Antibody Binder Design Against UPF0235 Protein DCQ77_11960

Target, UPF0235 protein DCQ77_11960 from Betaproteobacteria: MQFEPEQARILLYVQPGASSSEIVGLHDGALKLRVAAAAVDGKANTMVCHLIADAFALPRRCVKITVGAKSRRKTIIITPLDGEAAQKLEEMGKRYDKSS

Starting antibody Fv, numbered sequentially along each chain: VH: QVQLLQGGAGLLKPSETLSLTCAVYGGSFNDFNWSWIRQPPGKGLEWIGEIRSGGATDYNPSLESRISISVDTSKNQVFLRVRFVTAADTAVYFCSGHLYDAARQEQIDIWGQGTMVTVSS VL: DIVMTQSPLSLPVTPGEPASISCRSSQSLQRKKGHTFLVWYLQKPGQAPHLLIYLATRRASGVPGRFSGSGSGTDFTLKISRVEVEDVGVYYCMQNLEYPDTFGQGTKLEIK

Co-folded model of the target and the binder:
């Protein structure tokens, strides 16, 4: 994850077509998600953005996909970033950042 | 330098589908969030919905069953469709674009000129 | 939906004098450790709205320094330190914390 003064950049690995939508852990250094949507018509991407926004208690408009809209490997930006969001990102990084 | 030009139907009958287009010039189409806002004659502004980079959409719940917002990234165009229109849908319709440029610490907020849509009674 | 209430709805002013517009939201627009999601727009006669202030206090690029936004929580103010003739139009506050975005009723600023 990368942080700038008012944004964060997060790499995702997304499995569409799951039975439920959830954050699962890490996959090759990316945050792994499962989404309960087909990978067509942008529905999976809407679920991805909503899942991330809910997990970090963000307004949904603050989360957008900038790279890889049609790929399982996506880059998202959270902007504007605030102290609450930054704290939740750090907590999530600790939860899932365990090669330890 | 990003500019928006609006097009689409101006006069409709009840039950028809309103279709509006917003053409985007000057680059960065895929970085912006695109919104539609309407303003009934002599009245205030009502947010209709938006589509974000990557295709995520959110709509005003009061209109959600009747609207769709979509993009054509190959043509840099944003679309609004409103089904089953009534006289209550008579308004000027604006498209707008929103991008926070973190490198410049600048909120970019751009609007089209507006399209007057009249639904006959 | 978050209800936004503006006052006054009509604001006649003399050029060179200050002006102040109030906006209240039905719930807090400020995140606990974060930004306040309040926006001010000006719609000049015959034009689309244009951005004045975002995040309650930040002036948009190209907006004259005589415009300032203040407030937090549920109570917000737009101030114009010295009104100019070009400032006529309708001012709207808007919240963008929660969908749907909602606007105040508008304040029509006019020259006396």
């Amino acid at each position: 994850m990368q942080f700038e003064p008012e944004q964060a950049r997060i790499l995702l690995y997304v499995q569409p077509g799951a039975s439920s939508s959830e954050i699962v852990g890490l996959h090759d250094g990316a945050l792994k998600l499962r989404v309960a949507a087909a990978a067509v018509d942008g529905k999976a991407n809407t679920m991805v953005c909503h899942l991330i926004a809910d997990a970090f208690a963000l307004p949904r408009r603050c989360v957008k996909i900038t790279v890889g809209a049609k790929s399982r490997r996506k880059t998202i930006i959270i902007t504007p970033l605030d102290g609450e969001a930054a704290q939740k990102l750090e907590e999530m990084g600790k939860r899932y950042d365990k090669s330890s | 330098q990003v500019q928006l030009l609006q097009g689409g139907a101006g006069l409709l009958k009840p039950s028809e589908t309103l279709s509006l287009t917003c053409a985007v010039y000057g680059g960065s189409f895929n970085d912006f969030n695109w919104s539609w806002i309407r303003q009934p004659p002599g009245k205030g502004l009502e947010w209709i919905g938006e589509i974000r980079s990557g295709g995520a959409t959110d709509y005003n719940p009061s209109l959600e069953s009747r609207i769709s917002i979509s993009v054509d990234t190959s043509k840099n165009q944003v679309f609004l469709r409103v089904r089953f229109v009534t006289a209550a849908d008579t308004a000027v319709y604006f498209c707008s674009g929103h991008l926070y440029d973190a490198a410049r610490q600048e909120q970019i907020d751009i609007w089209g000129q507006g399209t007057m849509v009249t639904v006959s009674s | 939906d978050i209800v936004m209430t503006q006052s006054p709805l009509s604001l006649p002013v003399t050029p060179g004098e200050p002006a102040s517009i109030s906006c209240r939201s039905s719930q807090s627009l400020q995140r606990k450790k974060g930004h306040t999601f309040l926006v001010w727009y000006l719609q000049k006669p015959g034009q689309a709205p244009h951005l004045l202030i975002y995040l309650a206090t930040r002036r948009a690029s190209g907006v004259p320094g005589r415009f300032s936004g203040s407030g937090s929580g549920t109570d917000f103010t737009l101030k114009i330190s010295r009104v100019e003739v070009e400032d006529v139009g309708v001012y709207y506050c808007m919240q963008n914390l929660e969908y749907p975005d909602t606007f105040g009723q508008g304040t029509k600023l006019e020259i006396k």

None of these antibodies was made or tested, so every structure and binding effect is a computed prediction.

1. Change: heavy-chain E50Q + light-chain K33H. Predicted effect on the binder's hold on the target: much looser. In the parent, here the starting design, heavy-chain Glu50 formed a salt bridge with target Arg61, and light-chain Lys33 hydrogen-bonded backbone to backbone with target Gly83 and Glu84. The variant could not be placed reliably. Glutamine lacks glutamate's charge, a plausible cost, although the substitutions were not tested separately.

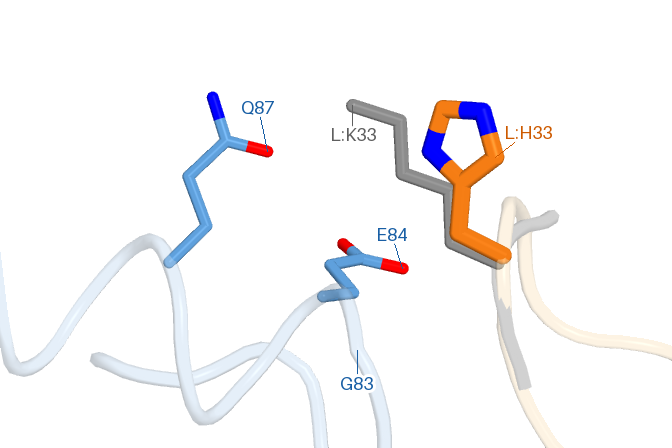
Light-chain K33H near target Gly83, Glu84 and Gln87, with the old side chain gray, the new one orange and target residues blue. Dashes in these pictures mark polar contacts in a single prediction; only those that persist from model to model count as bonds in the text.

2. The heavy-chain A102I + light-chain R31G variant showed sharply reduced predicted binding, and its pose was uncertain. Heavy-chain Ala102 had rested against target Gln7. Light-chain Arg31 had bonded to the backbone of target Ala57, lain along Leu58 and Pro59, and formed salt bridges with Asp82 and Glu84. Glycine offers no side chain for this work, and the bulkier isoleucine may also have fitted poorly.

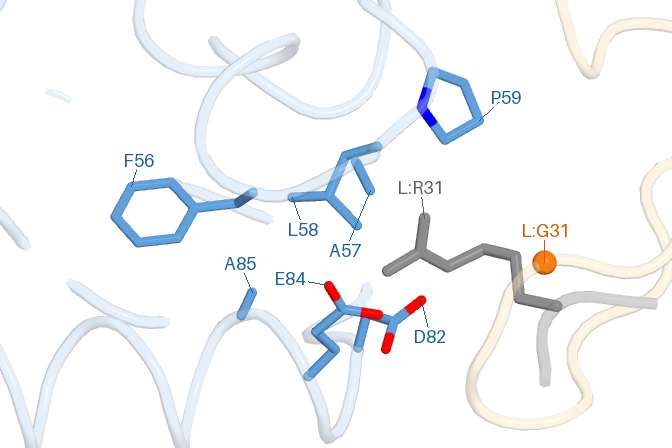
Light-chain R31G beside target Ala57, Leu58, Pro59, Asp82 and Glu84.

3. Here heavy-chain L99N + light-chain H35I + light-chain Y99M kept predicted binding about steady. Heavy-chain Asn99 hydrogen-bonded to target Lys64, which leucine had only grazed. Light-chain Ile35 preserved the packing on target Pro80 and Asp82, trading a bond to Leu81 for one to Asp82. Light-chain Met99 still touched target Arg61 but lost tyrosine's hydrogen bond and its contact with Arg60. Gains and losses apparently balanced, and the parent was kept.

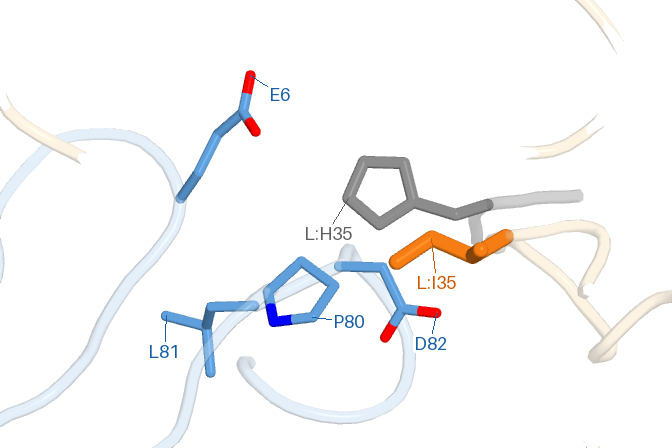
Light-chain H35I with target Glu6, Pro80, Leu81 and Asp82.

4. Change: heavy-chain S53N + G55Y + T57I. Predicted effect on the hold: neither tighter nor looser. Heavy-chain Tyr55 added packing on target Asp41 and Gly42, but Asn53 lost serine's hydrogen bonds to the target Ile65 backbone, and Ile57 made no lasting contact. Heavy-chain Gly54 also lost its bond to target Asn45. The new aromatic surface may have offset these losses, and the parent stayed.

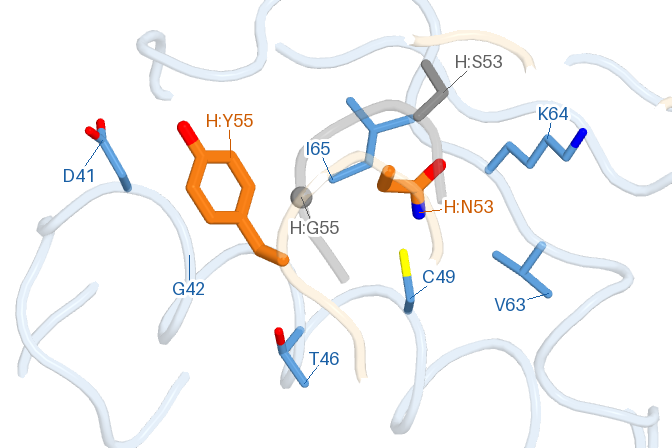
Heavy-chain G55Y + S53N with target Asp41, Gly42, Lys64 and Ile65.

5. The heavy-chain D58L + light-chain R58Y variant showed greatly reduced predicted binding, with no dependable pose. Heavy-chain Asp58 had hydrogen-bonded to target His50 and paired with Arg60, while light-chain Arg58 had paired with target Glu6. Both replacements were uncharged, and leucine's side chain cannot hydrogen-bond, so lost polar pairing was a likely cause.

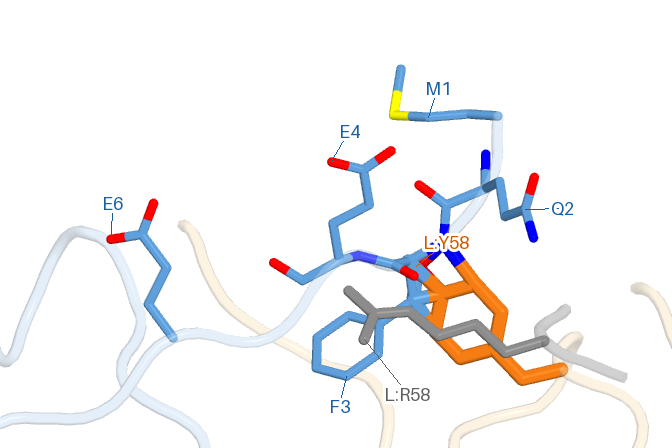
Light-chain R58Y near target residues Met1 to Glu4 and Glu6.

6. Here light-chain R31W + F37V + N96I lowered predicted binding and left the pose in doubt. Tryptophan could not reproduce the salt bridges of light-chain Arg31, and valine offered less surface than Phe37 had laid on target Pro59 and Cys62. Light-chain Asn96 had bonded to target Arg61 through its backbone, which isoleucine could in principle still do.

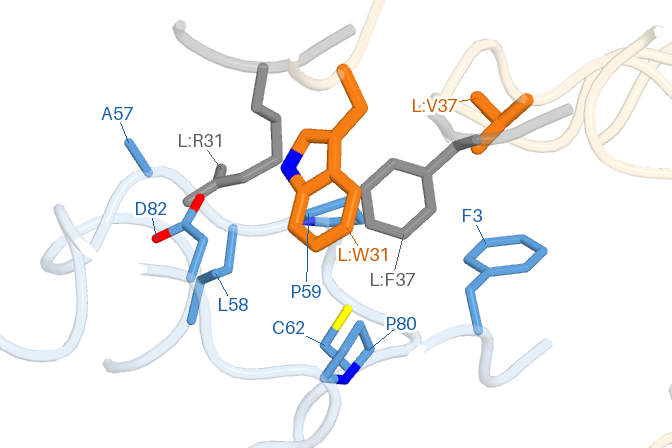
Light-chain R31W + F37V with target Ala57, Pro59, Cys62, Pro80 and Asp82.

7. Change: heavy-chain Y100F + light-chain Y99R + light-chain D101W. Predicted effect on the hold: far looser, with no trustworthy pose. Heavy-chain Tyr100 had hydrogen-bonded to target Glu6. Light-chain Tyr99 had lain against target Arg60 and Arg61, and light-chain Asp101 had formed a salt bridge with the latter. Adding a positive charge and removing a negative one beside these arginines probably made the site repulsive.

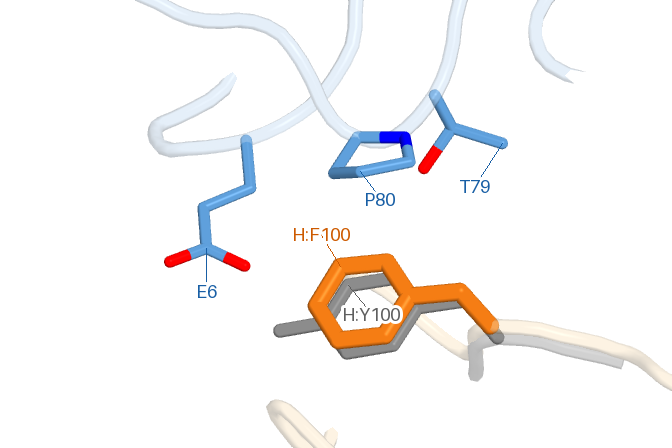
Heavy-chain Y100F laid onto the parent's pose, with target Glu6, Thr79 and Pro80.

8. The heavy-chain N33D + light-chain Y99L variant showed essentially unchanged predicted binding. Heavy-chain Asp33 gained a salt bridge with target Lys64, whereas light-chain Leu99 only brushed the target arginines that tyrosine had covered. Heavy-chain Asp31 and Ser53 each lost hydrogen bonding, to target Lys64 and Ile65 respectively. The new charge pair brought no net gain in this company, and the parent remained.

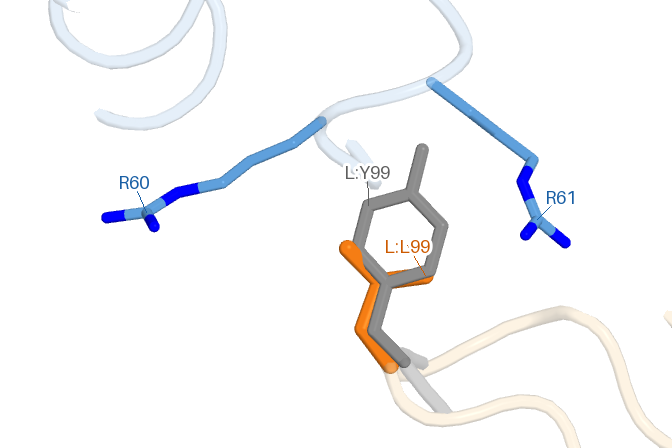
Light-chain Y99L beside target Arg60 and Arg61.

9. Here heavy-chain D31E + light-chain Y99R lowered predicted binding steeply, and no reliable complex emerged. Heavy-chain Asp31 had bonded to target Lys64 through its backbone, and glutamate preserved its charge. Light-chain Arg99 was the stronger suspect, since it again brought positive charge toward target Arg60 and Arg61, where neutral methionine and leucine had been tolerated.

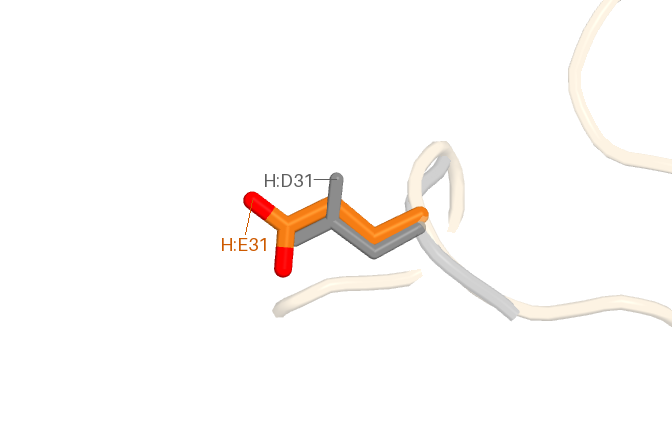
Heavy-chain D31E laid onto the parent's pose, with no target residue close enough to draw.

10. Change: heavy-chain S53T + heavy-chain A56G + light-chain D101R. Predicted effect on the hold: much looser, with an unresolved pose. Heavy-chain Ser53 had bonded to target Ile65, and the methyl of heavy-chain Ala56 had sat against target Thr46 and Cys49. Threonine added a branch and glycine removed that methyl. Light-chain Arg101 reversed a charge facing target Arg61, probably turning attraction into repulsion.

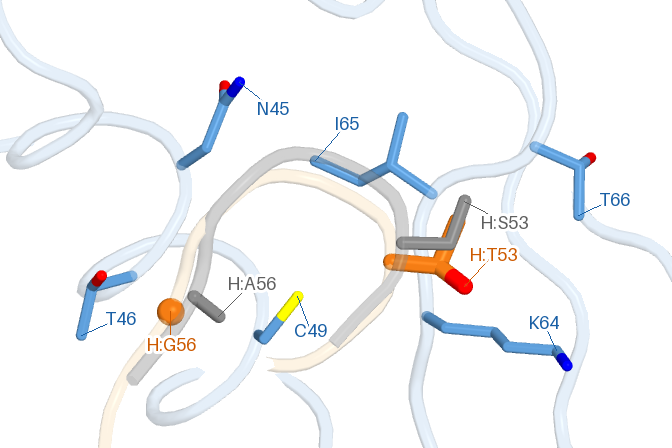
Heavy-chain S53T + A56G laid onto the parent's pose, with target Thr46, Cys49, Lys64 and Ile65.

11. The heavy-chain Y100L + light-chain K32Y variant showed improved predicted binding and became the parent. Heavy-chain Leu100 packed on target Pro80, giving up tyrosine's contacts with Glu6. Light-chain Tyr32, like the lysine before it, scarcely reached target Glu84, and light-chain Lys33 and His35 lost hydrogen bonds to the target backbone. Leucine suits a nonpolar proline ring, but these contacts did not clearly explain the gain.

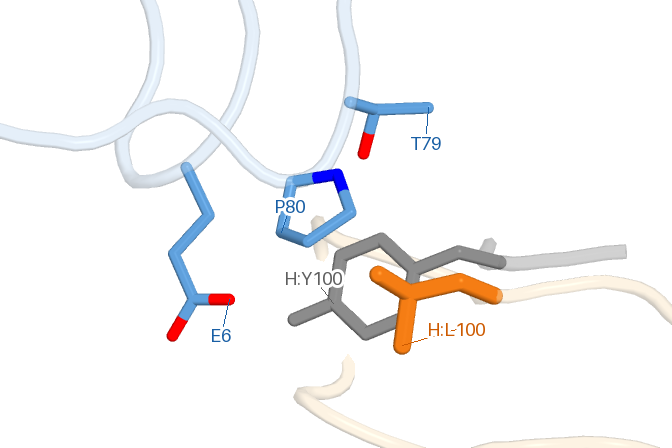
Heavy-chain Y100L with target Glu6, Thr79 and Pro80.

12. Here heavy-chain E50S + heavy-chain G55Y + light-chain R31W lowered predicted binding markedly, leaving no credible pose. Heavy-chain Ser50 could not maintain the salt bridge to target Arg61, nor light-chain Trp31 the one to target Asp82. Heavy-chain Tyr55 had been accommodated in variant 4, so the lost charges seemed the likelier explanation.

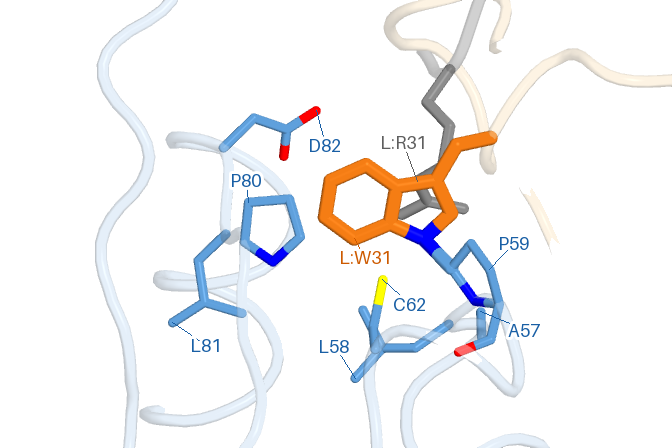
Light-chain R31W with target Ala57, Leu58, Pro59 and Asp82.

13. Change: heavy-chain F32Y + heavy-chain L100Y + light-chain Y32K. Predicted effect on the hold: looser. This undid both substitutions of variant 11. Heavy-chain Tyr100 recovered its bond to target Glu6, light-chain Lys32 bonded through its backbone to target Glu84, and heavy-chain position 32 stayed out of steady contact. The added bonds did not account for the decline, and the parent was retained.

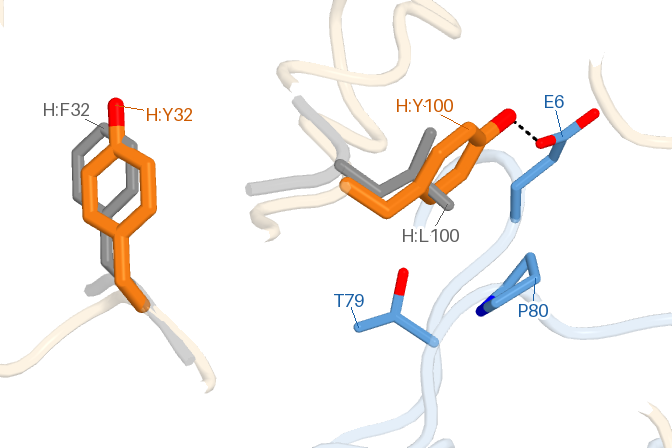
Heavy-chain L100Y + F32Y with target Glu6, Thr79 and Pro80.

14. The heavy-chain G55P + light-chain R58H variant showed improved predicted binding and was carried forward. Light-chain Arg58 had no stable target contact in this parent, whereas histidine packed on and hydrogen-bonded to target Gln2. Heavy-chain Pro55 touched the target only lightly, but may have stiffened CDR-H2, where Arg52 gained a bond to the target Arg60 backbone. Heavy-chain Asn33 also bonded to target Lys64. Either substitution could have been responsible.

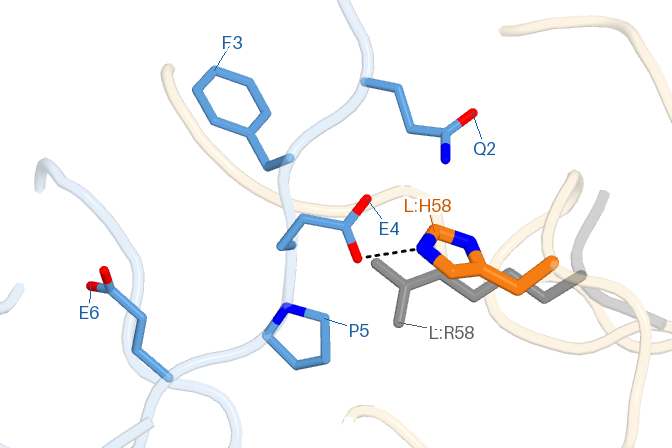
Light-chain R58H beside target residues Gln2 to Glu6.

15. Here heavy-chain A56G + heavy-chain T57N + light-chain Y99F lowered predicted binding substantially. Heavy-chain Gly56 gave up alanine's packing on target Thr46 and Cys49, and Asn57 lost the backbone bond to Thr46. Light-chain Phe99 kept contact with target Arg61 but not Arg60. Heavy-chain Arg52 and Ser53 also lost bonds to the target backbone, suggesting that CDR-H2 had slipped from its seat.

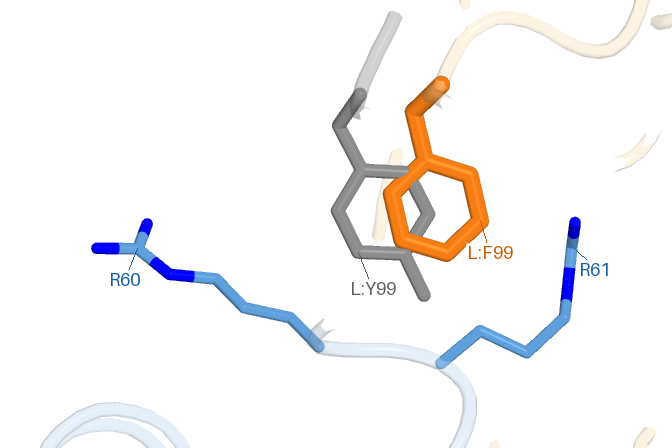
Light-chain Y99F beside target Arg60 and Arg61.

16. Change: heavy-chain R52F + S53K. Predicted effect on the hold: far looser, and the pose was unreliable. Heavy-chain Arg52 had donated hydrogen bonds to the backbone of target Arg60 and Val63, which a phenyl ring cannot do. Lysine replaced the compact heavy-chain Ser53, which had bonded to target Ile65, with a long cation that may have been unwelcome near target Lys64.

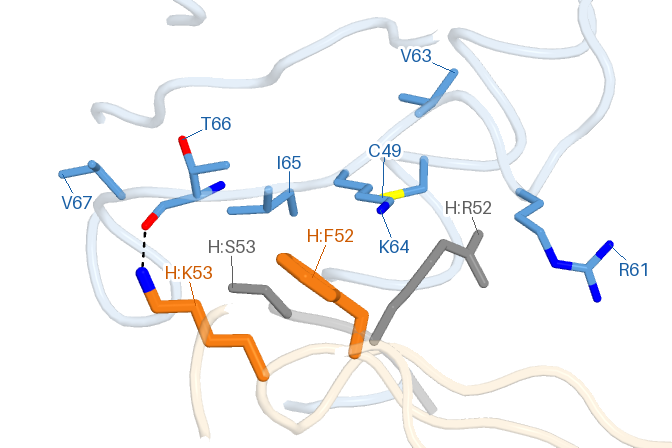
Heavy-chain R52F + S53K with target Arg61, Val63, Lys64 and Ile65.

17. The heavy-chain L100Y + light-chain H35F + light-chain N96Q variant showed improved predicted binding and replaced the parent. Heavy-chain Tyr100 regained its bond to target Glu6 while still packing on Pro80, and heavy-chain Gln105 bonded to Glu6 too. Light-chain His35 had lain along target Phe3 to Pro5 and against Pro80; Phe35 instead covered target Glu6 and Pro80 to Asp82, bonding to Asp82 through its backbone. Light-chain Gln96 still packed on target Arg61 but lost its hydrogen bond. Neighboring aromatic rings may have fitted this patch well, although no substitution was isolated.

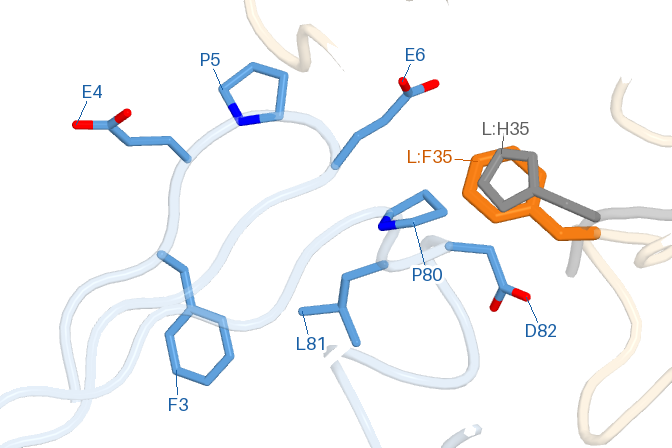
Light-chain H35F with target Phe3, Pro5, Glu6, Pro80, Leu81 and Asp82.

Variant 17 was the best overall, with a confidently modelled interface and far better predicted binding than the start. It carried heavy-chain G55P and light-chain K32Y + H35F + R58H + N96Q, with heavy-chain position 100 back at tyrosine.

Final design: VH: QVQLLQGGAGLLKPSETLSLTCAVYGGSFNDFNWSWIRQPPGKGLEWIGEIRSGPATDYNPSLESRISISVDTSKNQVFLRVRFVTAADTAVYFCSGHLYDAARQEQIDIWGQGTMVTVSS VL: DIVMTQSPLSLPVTPGEPASISCRSSQSLQRYKGFTFLVWYLQKPGQAPHLLIYLATHRASGVPGRFSGSGSGTDFTLKISRVEVEDVGVYYCMQQLEYPDTFGQGTKLEIK

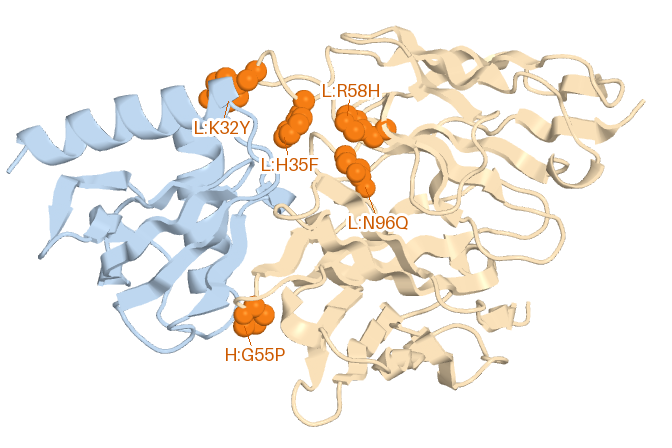
The whole final complex, with the target pale blue, the binder pale orange and side chains that differ from the start as orange spheres.

Because substitutions always came in groups, the preferences at single positions remain inferences. Around target Arg61, the predictions favored acidic side chains at heavy-chain 50 and light-chain 101, with a neutral residue, tyrosine in the best design, at light-chain 99. Along target Val63 to Ile65 and the helix bearing Thr46, Cys49 and His50, they favored a closely seated heavy-chain CDR-H2: hydrogen-bonding Arg52, Ser53 and Asp58, proline at 55 and alanine's methyl at 56.

Around target Pro59 and Pro80, the predictions favored nonpolar surface from light-chain Phe35 and Phe37 and from heavy-chain 100, where leucine and tyrosine each appeared in improved variants. They also favored keeping light-chain Arg31, beside Tyr32, which in the final model lay against target Ala57, Glu84, Ala85 and Lys88. They disfavored new positive charge facing the target arginines, removal of the acids around Arg61, glycine at heavy-chain 56, and glycine or tryptophan at light-chain 31.